Scientist: The target is thioredoxin from Eubacteriales.

Target sequence: MAIFNVNMDNFDSEVLNTATPVVIDFWAPWCGYCRGIAPTVDQIADAYEGKIRVGKLNIDDSMPLAERYQISTIPTLLFFRDGAVGQPLVNPPSRGAIEEWLGANGVTLD

Starting minibinder: GKHPEEEASKEFDGIKVRVVFKGGWLFVKVESKREASQEDIKRLADLIKELAEDKEITAEEVAERVIDFLKKLDASFKEIWFFFRR

Colleague: Every structure and binding effect here is a computed prediction, with no experimental measurement behind it.

Scientist: Would swapping the starting design for a mutant with Glu79 to Pro and Trp81 to Phe improve our hit?

Colleague: No, it's a large predicted setback. The binder's Glu79 hydrogen-bonds to the backbone of the target's Gly32 and Tyr33, and through its own backbone to Asn91. Proline makes none of those bonds. Phe81 still lies against the target's Trp30 and Cys31, but loses tryptophan's packing on Ile74. Either substitution could be responsible.

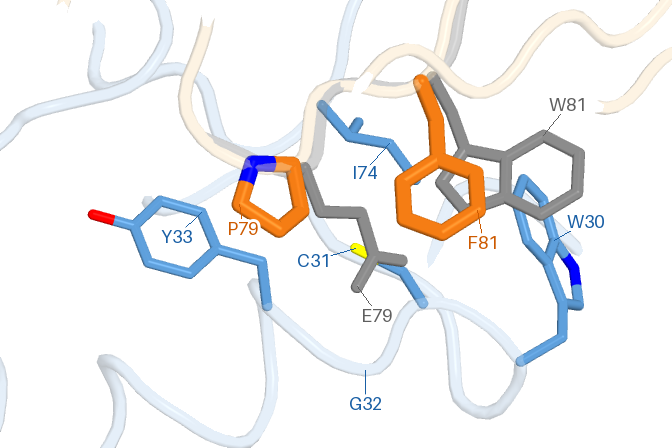
Glu79 to Pro and Trp81 to Phe near the target's Trp30, Tyr33 and Ile74, with old side chains gray, new ones orange and target residues blue. These views use one predicted model apiece and draw its polar contacts as dashes; the discussion ignores those that don't recur across predictions.

Scientist: Which direction does affinity move with Phe83 to Thr?

Colleague: Sharply downward, in the prediction. Phe83, on the binder's fourth strand, nestles among the target's Ile59, Met63, Ala66 and Ile71 through Ile74, while its backbone pairs with Ser72. With threonine, no reliable bound arrangement emerges. A small polar side chain probably leaves that largely hydrophobic pocket unfilled.

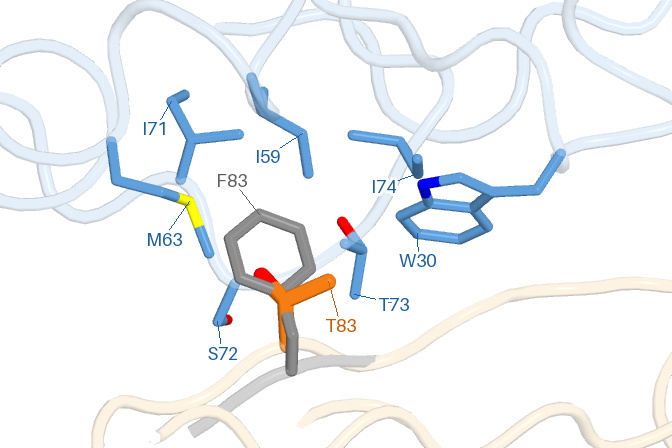
Phe83 to Thr among the target's Ile59, Met63, Ile71 and Ile74.

Scientist: Is a mutant with Phe27 to Leu and Gln38 to Ile likely to gain or lose affinity?

Colleague: It's predicted to lose affinity. Phe27, on the third strand, rests against the target's Trp30, and leucine gives up that contact. Gln38, in the first helix, hydrogen-bonds to the backbone of the target's Val90, where isoleucine can only pack. Glu79 also loses its bond to Asn91. I can't divide the blame between the substitutions.

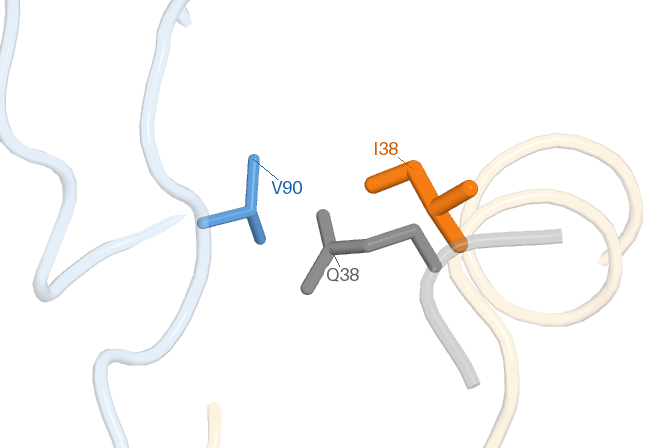
Gln38 to Ile beside the target's Val90.

Scientist: Give me a call on Phe82 to Pro with Phe84 to Glu: keep, cut or indifferent?

Colleague: Cut; predicted binding is far worse. These strand residues lie against the target's Thr73 and Ser72, respectively, and the mutant has no convincing docked position. Proline lacks a backbone NH and may distort the strand, while glutamate puts charge where a ring was.

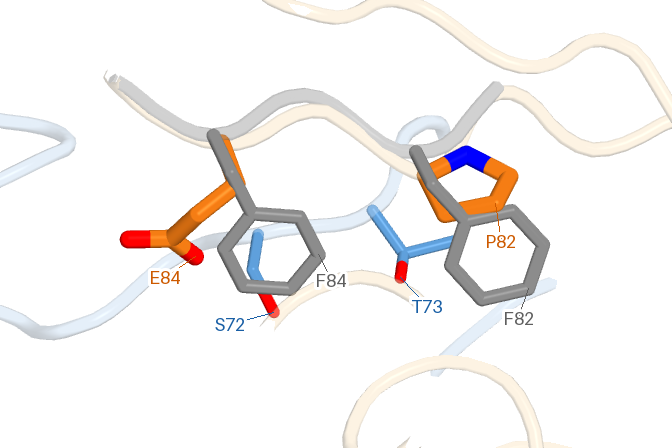
Phe82 to Pro and Phe84 to Glu by the target's Ser72 and Thr73.

Scientist: Would Phe84 to Trp alone improve our hit?

Colleague: No, it's a predicted setback. Tryptophan touches the target's Ser72 just as phenylalanine does, so the bigger ring finds no new partner. Neighboring Phe83 loses touch with the target's Ala66, but the contacts offer no clear explanation.

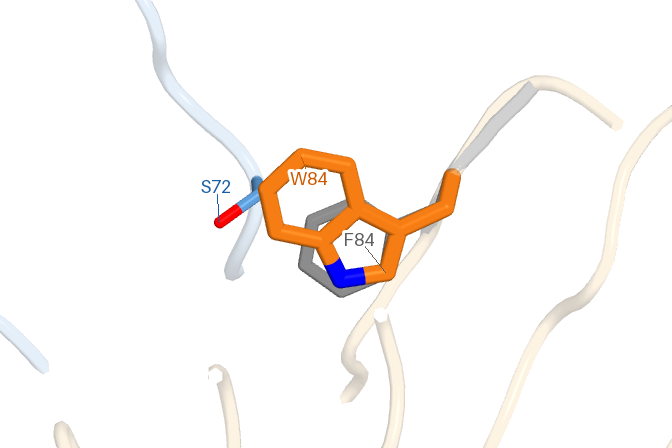
Phe84 to Trp next to the target's Ser72.

Scientist: Where does affinity go with Trp81 to Arg and Arg85 to Lys?

Colleague: Steeply downward, as modelled. Arg81 retains tryptophan's partners on the target and adds a hydrogen bond to the Trp30 backbone, though a flexible charged chain may replace a broad ring poorly. Further along the strand, Arg85's salt bridge with the target's Glu67 dwindles to a glancing contact with the shorter lysine. Glu79's bond to Asn91 goes too.

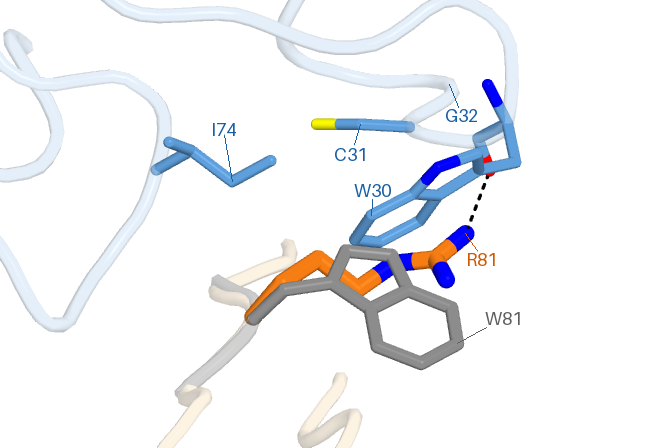
Trp81 to Arg near the target's Trp30, Cys31 and Ile74.

Scientist: Assess Glu35 to Leu, Glu79 to Asp and Ile80 to Met together: gain or loss?

Colleague: A heavy loss of affinity is expected. Leu35 drops glutamate's loop contact with the target's Pro93, while Met80 keeps isoleucine's partners, Thr73 and Asn91. Asp79 still touches the target's Tyr33 but makes none of Glu79's hydrogen bonds. Being one carbon shorter may matter despite the same charge, although this mutant doesn't isolate that.

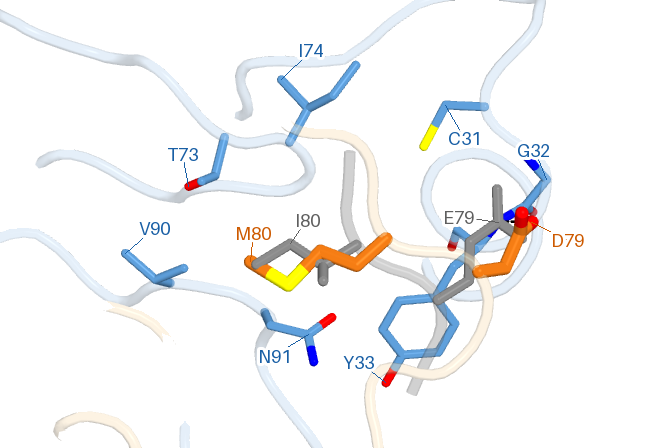
Glu79 to Asp and Ile80 to Met near the target's Gly32, Tyr33, Thr73 and Asn91.

Scientist: Keep or cut Lys78 to Tyr?

Colleague: Keep; predicted binding improves, making this the current lead. Lys78, in the loop before the fourth strand, leans on the target's Tyr33 and hydrogen-bonds to the Pro93 backbone. Tyrosine gives up that bond but packs against both residues. Aromatic rings sit well against tyrosine and proline, which plausibly outweighs the lost bond.

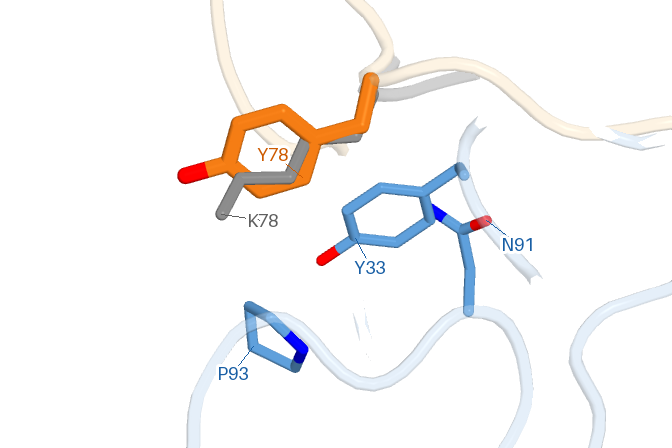
Lys78 to Tyr with the target's Tyr33, Asn91 and Pro93.

Scientist: Would swapping the current lead for one with the binder's Pro4 to Ser and Ser32 to Gly help?

Colleague: Yes, it's a predicted improvement, and both carry forward. Neither loop position makes lasting contact with the target before or after, so the interface doesn't explain the gain.

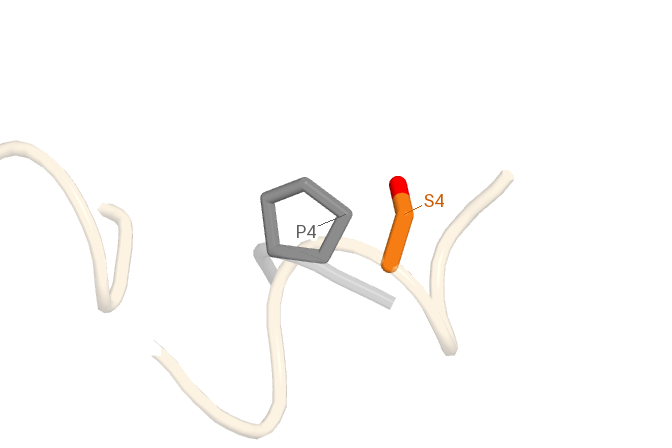
Pro4 to Ser, with no target residue close enough to draw.

Scientist: Which way does affinity move with Glu35 to Pro, Phe77 to Met and Ile80 to Thr?

Colleague: Upward, by prediction, so all three join the current lead. Thr80 keeps isoleucine's contact with the target's Thr73 and turns plain packing on Asn91 into a hydrogen bond. Tyr78 gains a backbone bond to Asn91 too. Met77 grazes Asn91, which phenylalanine didn't steadily reach, and Pro35 only brushes the target's Pro93. Better polar pairing around Asn91 may be the reason, but no single substitution can take credit.

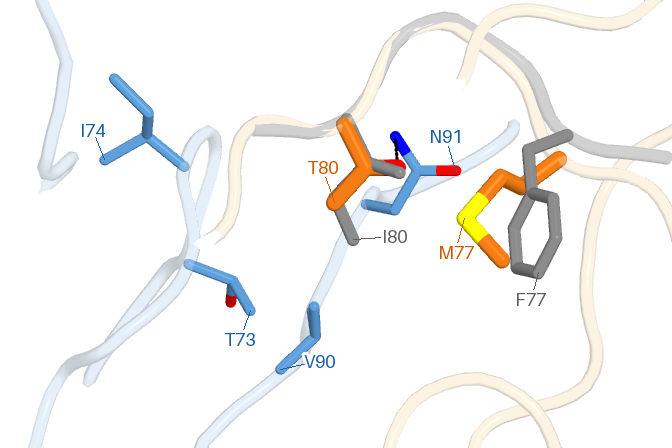
Ile80 to Thr and Phe77 to Met near the target's Thr73 and Asn91.

Scientist: Is Trp25 to Gln with Phe83 to Leu likely to gain or lose affinity?

Colleague: The prediction is a large loss. Trp25, on the third strand, covers the target's Met63 and Glu67, and glutamine holds neither. Leu83 keeps the backbone pairing with Ser72 but packs only against the target's Trp30 and Ile59, leaving most of phenylalanine's pocket. Pro35 settles closer against Pro93, apparently too little to offset losing two rings around Met63.

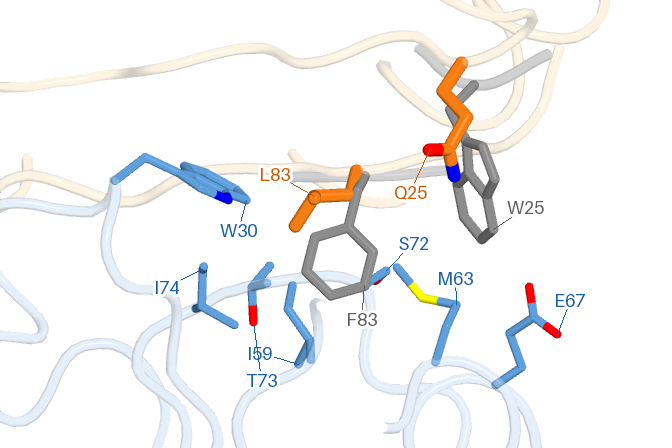
Phe83 to Leu and Trp25 to Gln near the target's Ile59, Met63 and Glu67.

Scientist: What's your call on Tyr78 to Thr?

Colleague: Cut; modelled binding worsens. Threonine still touches the target's Tyr33, but the Pro93 packing and the backbone bond to Asn91 disappear. It seems too short to span Tyr33 and Pro93 as tyrosine does.

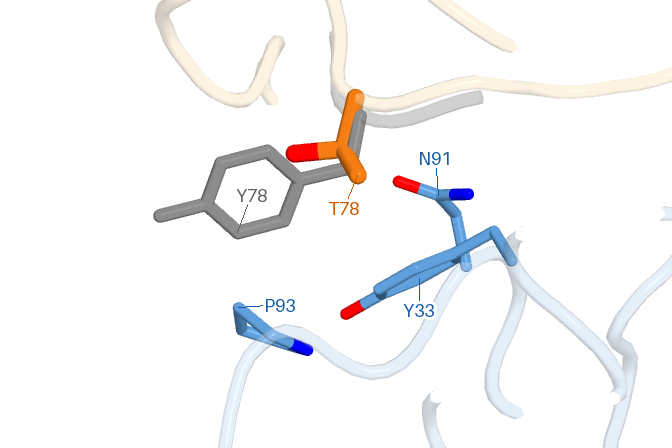
Tyr78 to Thr with the target's Tyr33, Asn91 and Pro93.

Scientist: Would Phe27 to His, Glu79 to Gln and Arg85 to Ala improve on the current lead?

Colleague: No, that's a major predicted setback, and the binder can't be placed with confidence. Histidine offers the target's Trp30 a smaller, more polar ring, and alanine cannot form a salt bridge with Glu67. Glutamine removes a charge that probably suits the backbone NH groups of the target's Gly32 and Tyr33. Any of these could contribute.

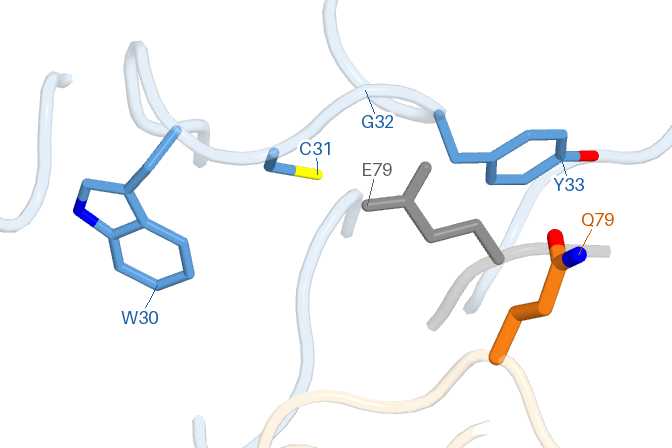
Glu79 to Gln by the target's Trp30, Cys31, Gly32 and Tyr33.

Scientist: Which direction does affinity take with Tyr78 to Phe, Glu79 to Asn and Phe83 to Lys?

Colleague: Far downward, the prediction says, with no dependable complex to inspect. Asparagine lacks glutamate's reach and charge for the target's Gly32 and Tyr33, and lysine would bring charge into the pocket by Ile59 and Met63. Phe78 keeps a ring, but we can't judge it in this company.

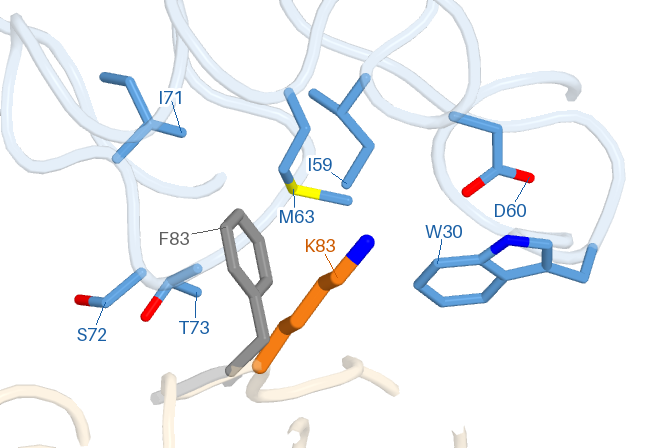
Phe83 to Lys near the target's Ile59, Asp60, Met63 and Ile71.

Scientist: Assess Phe27 to Trp with Asp40 to Ile: gain or loss?

Colleague: It's expected to gain affinity, and becomes the current lead. Where Phe27 touches only the target's Trp30, tryptophan also reaches Ile59 and Met63, extending the hydrophobic cover beside Phe83. Pro35 packs against the target's Pro93 as well. Position 40, in the first helix, has no steady target contact either way. The larger ring is the likelier cause, though it isn't tested alone.

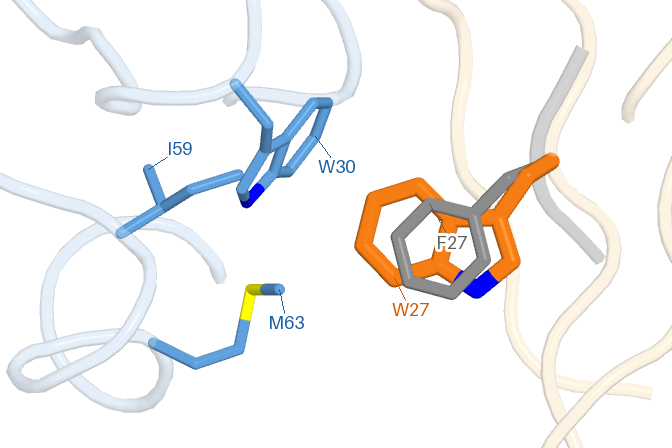
Phe27 to Trp beside the target's Trp30, Ile59 and Met63.

Scientist: Keep or cut Gln38 to Tyr, Tyr78 to Gln and Trp81 to Tyr?

Colleague: Cut; computed binding is much worse. Tyr38 still touches the target's Val90 but loses the bond to its backbone and the contact with Leu89. Gln78 hydrogen-bonds to the target's Tyr33 but leaves Pro93. Tyr81 keeps tryptophan's contacts and adds a bond to the Trp30 backbone. Elsewhere, Pro35 slips off Pro93 and Glu79 loses its Asn91 bond. The new hydrogen bonds apparently don't repay those losses.

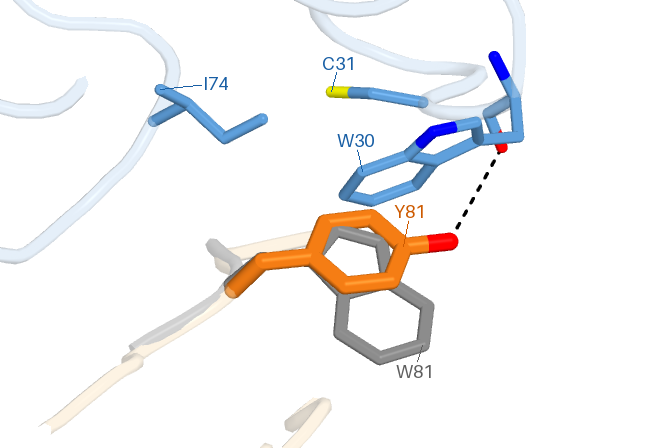
Trp81 to Tyr near the target's Trp30, Cys31 and Ile74.

Scientist: Would Glu79 to Arg with Phe83 to Leu give us a better hit?

Colleague: No, it's a severe predicted setback, without a trustworthy binding position. Arginine reverses the charge facing the target's Gly32 and Tyr33 backbone, and its side chain donates hydrogen bonds where glutamate accepts them. Leucine probably underfills the pocket by Met63 and Ile71 again.

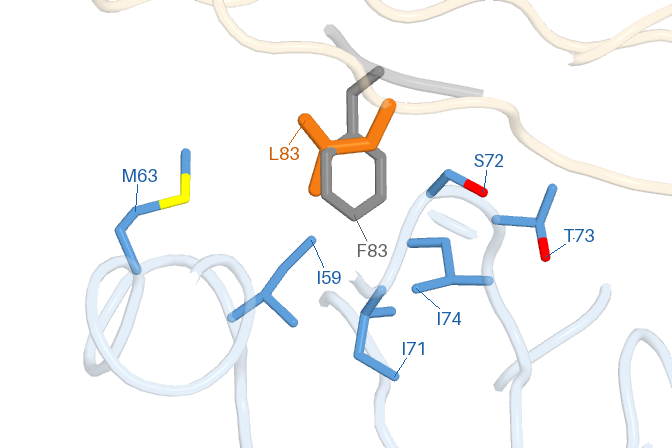
Phe83 to Leu among the target's Ile59, Met63, Ile71 and Ile74.

Scientist: Where does affinity move with Glu79 to Leu alone?

Colleague: Strongly downward, as predicted by a model that no longer settles on a complex. Leucine offers bulk, but its side chain cannot hydrogen-bond to the target's Gly32 and Tyr33. This substitution isolates the position, and suggests that packing cannot replace glutamate's polar grip.

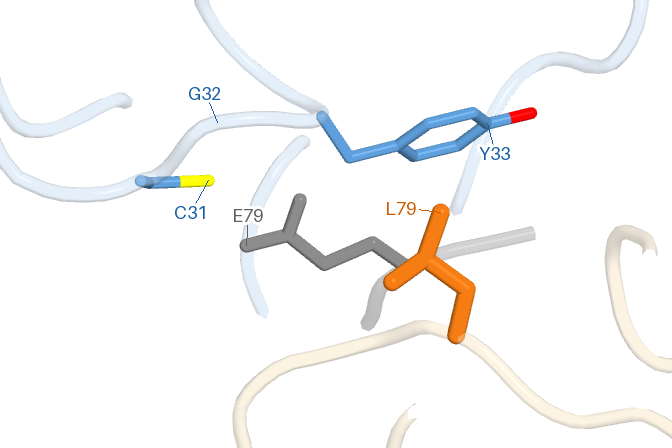
Glu79 to Leu beside the target's Cys31, Gly32 and Tyr33.

Scientist: Is Ile41 to Gln with Phe83 to Gln likely to gain or lose affinity?

Colleague: It's predicted to lose a great deal, and its placement is uncertain. Ile41, in the first helix, packs against the target's Val90 and Asn91, while Phe83 fills the pocket by Ile59 and Met63. Both become polar amides, which probably suit those surfaces poorly.

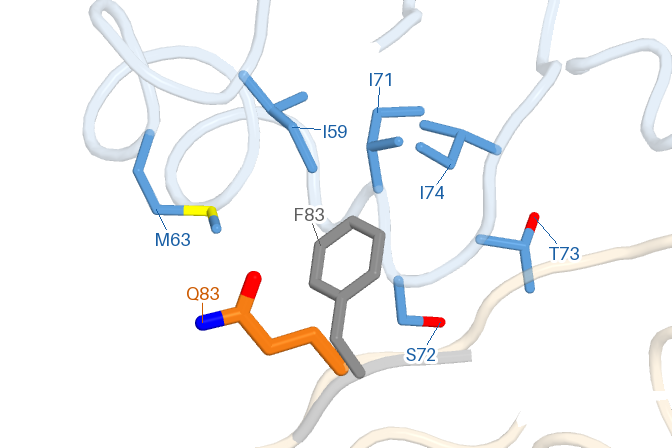
Phe83 to Gln, laid onto the earlier design's pose, near the target's Ile59, Met63 and Ile71.

Scientist: Which design is best overall?

Colleague: The current lead, which has a confidently modelled interface and is predicted to bind far better than the start. It carries Pro4 to Ser, Phe27 to Trp, Ser32 to Gly, Glu35 to Pro, Asp40 to Ile, Phe77 to Met, Lys78 to Tyr and Ile80 to Thr.

Its sequence: GKHSEEEASKEFDGIKVRVVFKGGWLWVKVEGKRPASQEIIKRLADLIKELAEDKEITAEEVAERVIDFLKKLDASMYETWFFFRR

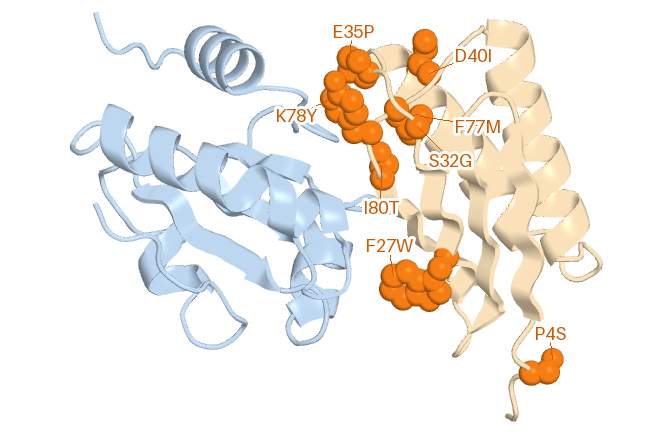
The final complex, with the target pale blue, the binder pale orange and side chains that differ from the start as orange spheres.

Scientist: So what does this target want from a binder?

Colleague: The predictions favor a strand whose backbone pairs with the target's Ser72 and Ile74, with Phe83 filling the hydrophobic pocket and Trp81 against Trp30 and Cys31. They favor glutamate at binder position 79 for the Gly32 and Tyr33 backbone, and tyrosine at 78 spanning Tyr33 and Pro93.

Support comes from positions changed only in combination: the binder's Trp25 and Trp27 around the target's Met63, Thr80 bonding to Asn91, Gln38 and Ile41 at Val90, and Arg85 pairing with Glu67.

The predictions argue against smaller or polar side chains at 83, replacing Glu79, threonine at 78, tryptophan at 84 and probably proline within the strand. An extra hydrogen bond is no assurance of a predicted gain when existing contacts are lost alongside it.